# Side-chain preferences at an antibody interface with plastin-3

The target is a calponin-homology domain of human plastin-3.

Target sequence: LSPEELLLRWANFHLENSGWQKINNFSADIKDSKAYFHLLNQIAPKGQKEGEPRIDINMSGFNETDDLKRAESMLQQADKLGCRQFVTPADVVSGNPKLNLAFVANLFNKYP

Starting antibody Fv, numbered sequentially along each chain: VH: QITLKESGPTLVKPTQTLTLTCTVSGFSLTSSNVHWIRQPPGKALEWLGVILDDGYKRYNAAFMSRLTITKDNSKNQVVLTMNNMDPVDTATYYCARVDDDDTFLDYWGQGTLVTVSS VL: DIQMTQSPSSLSASVGDRVTITCKASQDIWDFLAWYQQKPGKAPKLLIYDASTRHTGVPDRFSGSGYGTDFTFTISSLQPEDIATYFCQQVLNDSLTFGQGTKLEIK

All structures and binding effects are computed rather than measured, and may be mistaken.

## The CDR-H2 salt bridge and the light-chain loops

The first design carries VH R58S, replacing a CDR-H2 arginine that forms a salt bridge with target D79. Computed binding is essentially unaltered, and the arginine stays. Serine makes no lasting contact with the target, which suggests that this bridge contributes little net stability.

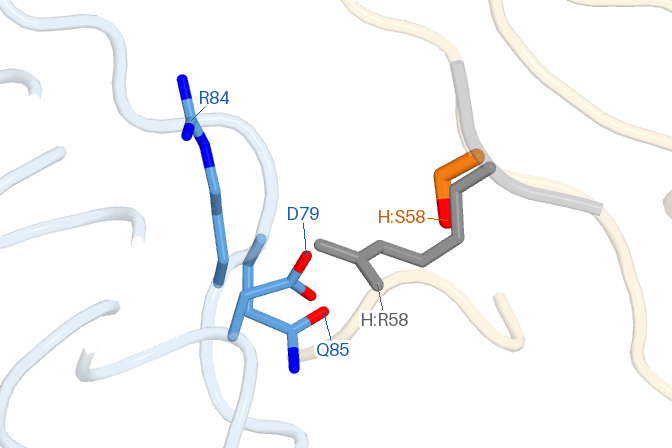
VH R58S beside target D79, R84 and Q85, with the old side chain gray, the new one orange and target residues blue. Dashes in these pictures mark polar contacts in a single prediction; the text follows the consensus of the predictions, so the two can differ.

VL W30F changes a CDR-L1 tryptophan that lies against target P3, L7, A105 and F108 and hydrogen-bonds to N109. The modelled interface is plausibly as stable as before, and the starting design stands. Phenylalanine gives up F108 and N109 but covers the other three residues, apparently enough of this nonpolar helical surface.

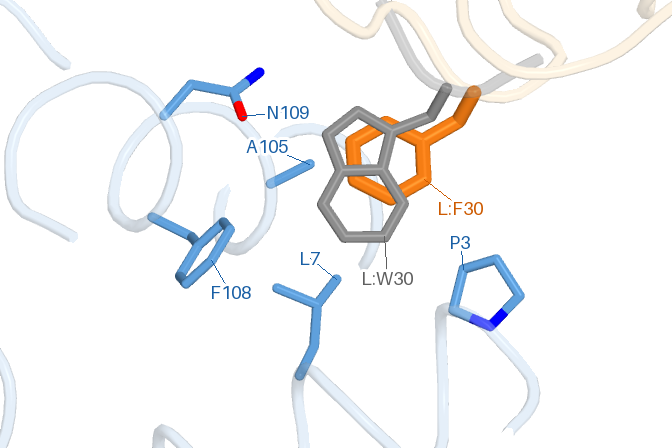
VL W30F with target P3, L7, A105, F108 and N109.

In CDR-L3, VL N93G removes a side chain resting on target Q85. The predicted binding outlook is positive, and this becomes the best design so far. Glycine only grazes the target, but VH R58 now meets target Q85, and VL D94 exchanges its backbone hydrogen bond to Q85 for another. The extra room or flexibility may let these neighbours settle around the glutamine.

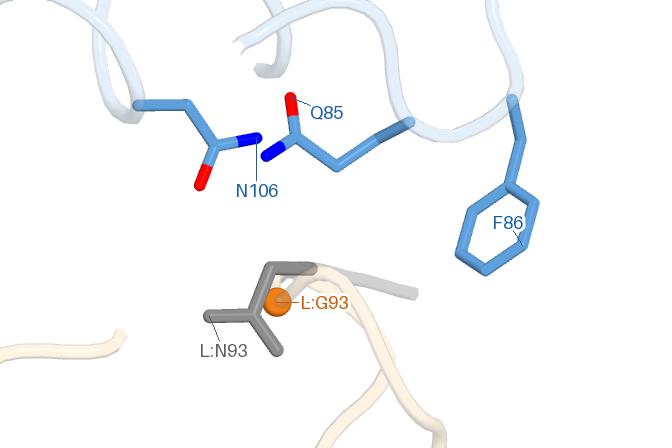
VL N93G with target Q85, F86 and N106.

The next design adds VH D53Y, VL W30F and VL D31F. Beforehand, VH D53 just brushes target T88, VL W30 covers its helical patch, here including target L6, and VL D31 pairs with target K98. Affinity is estimated to be far higher than that of the best design so far, and all three mutations are carried forward.

VH Y53 hydrogen-bonds to target T88 and D91 and lies against T88 and A90. VL F30 keeps target P3, L7 and A105, while VL F31 covers P3 and L101. Target K98 acquires a different salt-bridge partner, VH D102. Burying more nonpolar surface while keeping the lysine paired could explain the gain, although this design isolates no single mutation.

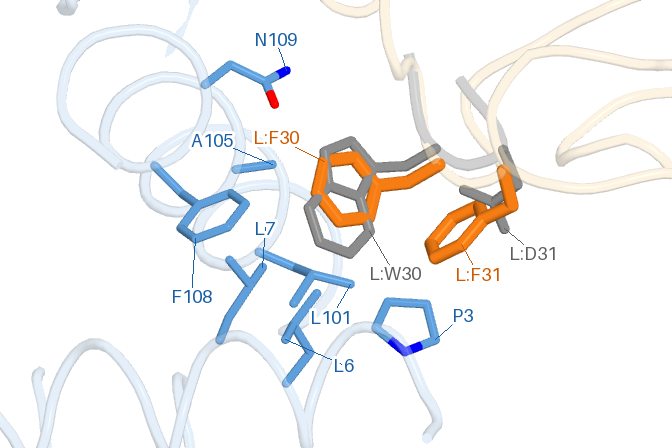
VL W30F and D31F with target P3, L6, L7, L101, A105, F108 and N109.

## CDR-H3 and CDR-L3

VH D102Y, VL L92Y and VL G93L are tested together. VH D102 bridges to target K98; VL L92 contacts target A102, A105 and N106, with a backbone hydrogen bond to the last; VL G93 makes only glancing contact. In this binder, the mutations greatly impair predicted binding and are discarded. The antibody can no longer be placed reliably, so its contacts cannot identify a cause. Crowding in CDR-L3 and loss of the charge pair are both possible.

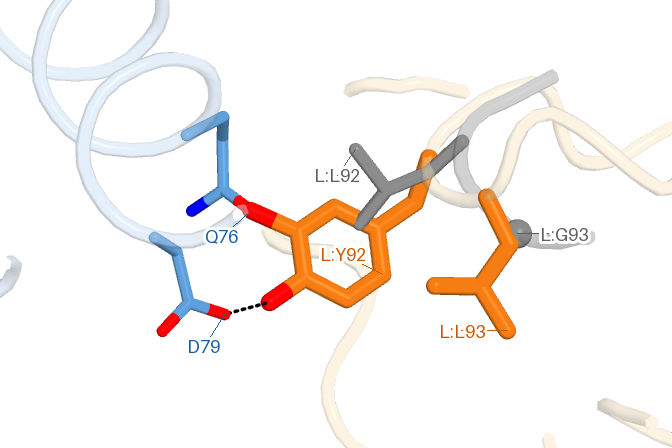
VL L92Y and G93L with target Q76 and D79, the previous binder superimposed on the new pose.

VH D100K reverses a charge at the fringe of target D91, N96 and L99. Computed binding is about the same, and the aspartate is retained. The lysine also scarcely reaches the target, probably leaving either charge with little influence.

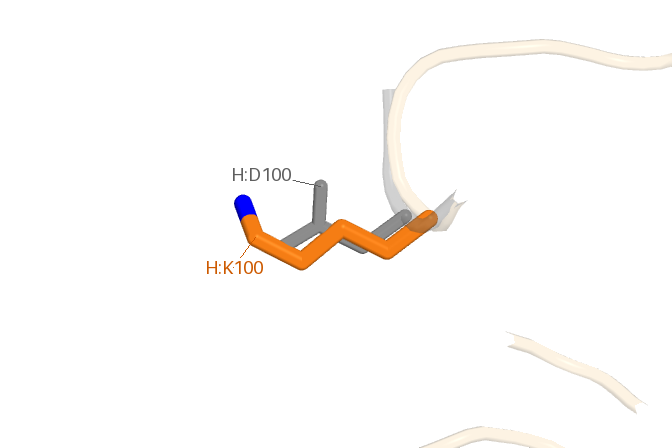
VH D100K, with no target residue near enough to draw.

VL D94K replaces an aspartate that touches and hydrogen-bonds to target Q85. The interface is expected to be about as stable as before, and the mutation is not adopted. Lysine loses the hydrogen bond and approaches the like charge of target K110, but lies along G82 and Q85, which may compensate.

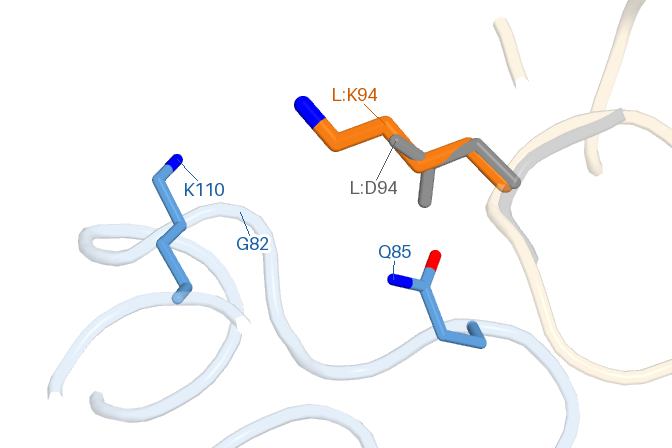
VL D94K with target G82, Q85 and K110.

## The CDR-H2 face and the CDR-L1 aromatics

VH Y53V removes the tyrosine that engages target T88, A90 and D91. The predicted outlook is neutral, and tyrosine remains. Valine makes neither hydrogen bond and hardly reaches T88, so those contacts appear dispensable. Since VL W30F alone is also neutral, VL D31F becomes the likeliest source of the earlier large gain, though it is never tested by itself.

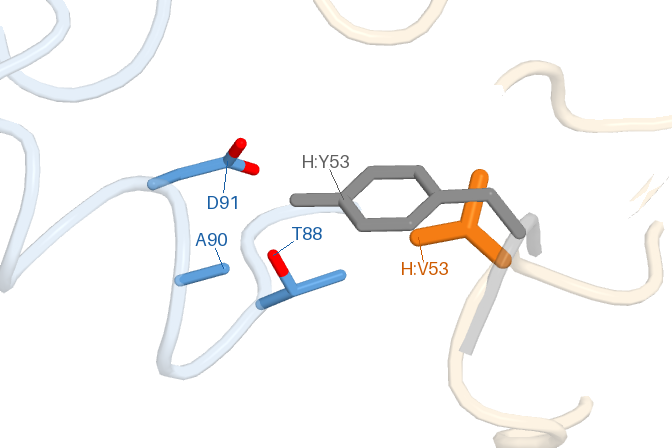
VH Y53V with target T88, A90 and D91.

Another design combines VH Y56D, VL F30Q and VL F31H. The tyrosine hydrogen-bonds to target D79 and leans on R84, while the phenylalanines together cover target P3, L7, L101 and A105. Estimated affinity falls far below that of the best design so far, and the set is rejected. No dependable binding pose emerges. Polar replacements may suit the nonpolar patch poorly, and an aspartate could repel target D79, but these effects cannot be separated.

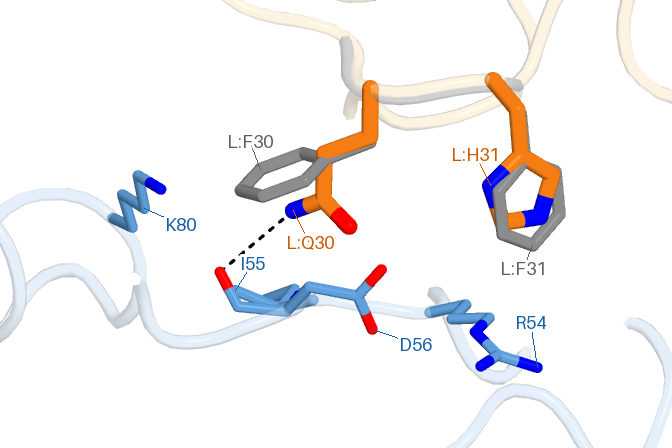
VL F30Q and F31H with target R54, I55, D56 and K80, the previous binder superimposed on the new pose.

VH V50F, D54H and R58L all alter CDR-H2. The valine touches target F86 and the aspartate T88; the arginine bridges to D79, contacts Q85 and F86, and hydrogen-bonds to the Q85 backbone. Introduced together, they severely impair modelled binding and are dropped. VH F50 and H54 keep their predecessors' partners, but VH L58 retains only a faint contact with target Q85. The arginine may matter more here than in the starting design, where it makes fewer contacts and is replaceable, or the larger ring may crowd the site around target F86.

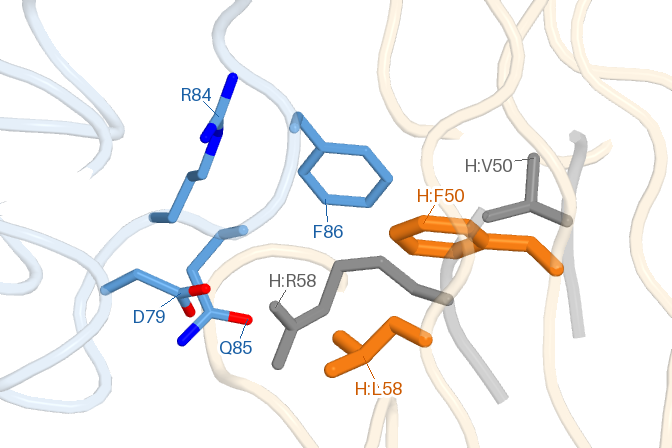
VH R58L and V50F with target D79, R84, Q85 and F86.

## Around target K98 and F86

VL D50E lengthens a CDR-L2 side chain that forms a salt bridge with target K98. Computed binding is weaker, so aspartate stays. Glutamate preserves the bridge, and the contacts do not explain the loss; its additional flexibility may make it costlier to hold in place.

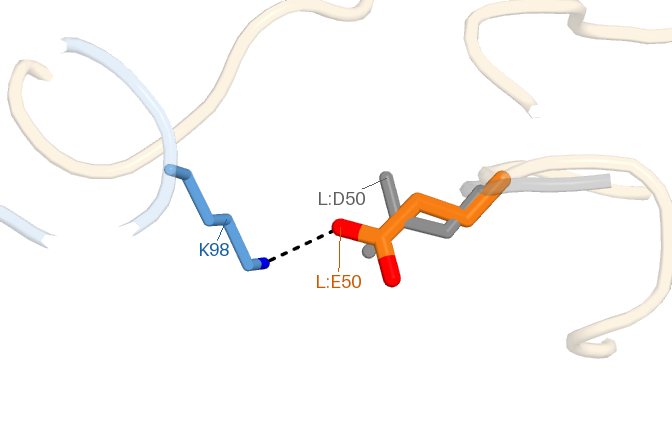
VL D50E with target K98.

VH F104Y, VL T53N and VL L96F change, respectively, a residue at the edge of target K98, one without persistent contact, and one against target F86. The predicted interface is plausibly as stable as before, and none is kept. The first two remain peripheral, and VL F96 still meets target F86. VH Y56 and R58 lose their bonds to target D79, perhaps offset by new contacts from VL F30 to target F108 and VL F32 to K98.

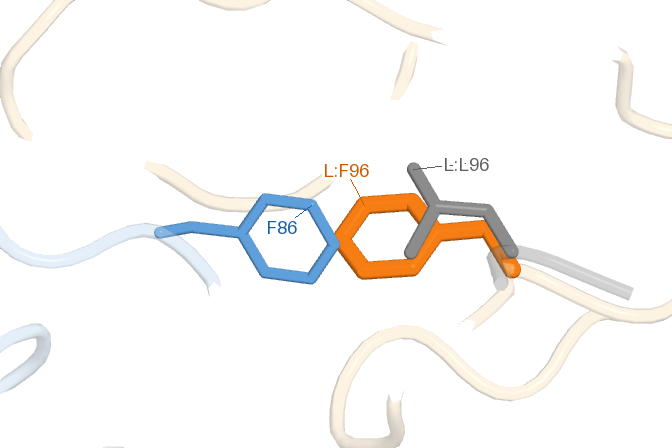
VL L96F with target F86.

## The target helix from A102 to N109

VH D100T, VL Q27H and VL L92V come next. The aspartate and glutamine only skim the target, whereas the leucine sits on target A102, A105 and N106. The predicted outlook is negative, and the best design so far is unchanged. VH T100 has no steady partner, and VL H27 reaches target N109. VL V92 loses target A102, and its backbone hydrogen bond moves from N106 to Q85. The bridge from VH D102 to target K98 also disappears. The shorter valine may shift how the antibody sits, although its effect is not isolated.

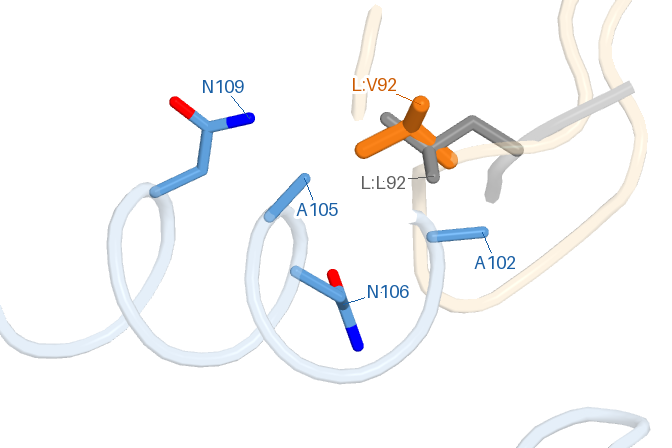
VL L92V with target A102, A105, N106 and N109.

VL F30W returns tryptophan to the position where phenylalanine covers target P3, L7 and A105. Estimated affinity is slightly higher than that of the best design so far, and the mutation is kept. The larger ring adds target L6 and F108 and donates a hydrogen bond to N109. Given the neutral reverse mutation earlier, this advantage seems small and may depend on neighbouring residues.

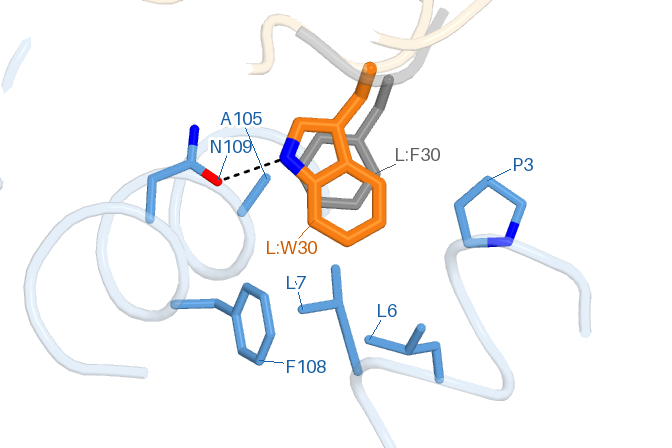
VL F30W with target P3, L6, L7, A105, F108 and N109.

## The interface as a whole

The best design overall differs from the start by VH D53Y, VL D31F and VL N93G. It is predicted to bind far better, with a confidently modelled interface.

Final sequence: VH: QITLKESGPTLVKPTQTLTLTCTVSGFSLTSSNVHWIRQPPGKALEWLGVILYDGYKRYNAAFMSRLTITKDNSKNQVVLTMNNMDPVDTATYYCARVDDDDTFLDYWGQGTLVTVSS VL: DIQMTQSPSSLSASVGDRVTITCKASQDIWFFLAWYQQKPGKAPKLLIYDASTRHTGVPDRFSGSGYGTDFTFTISSLQPEDIATYFCQQVLGDSLTFGQGTKLEIK

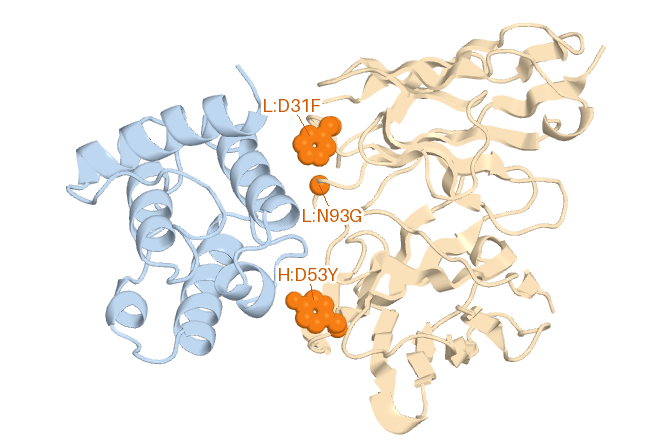
The final complex, with the target pale blue, the binder pale orange and side chains that differ from the start as orange spheres.

The predictions favor aromatic side chains at VL 30 and 31 over the target's nonpolar helical patch, with a slight preference for tryptophan at 30. They favor acidic partners for target K98, at VH 102 and VL 50, with aspartate preferred to glutamate at the latter. CDR-L3 fares best with leucine at VL 92 and glycine at VL 93. Target F86 is surrounded by hydrophobic VH W47, V50 and L52 and VL L96, while VH Y56 and R58 engage target D79, R84 and Q85.

VH 53, VH 100 and VL 94 tolerate the single substitutions tested on the improved binder. The changes the predictions most disfavor, each seen only in combination, are bulky residues at VL 92 and 93 with loss of VH D102, polar replacements for the contacting aromatics, and remodelling CDR-H2 at VH 50, 54 and 58 together.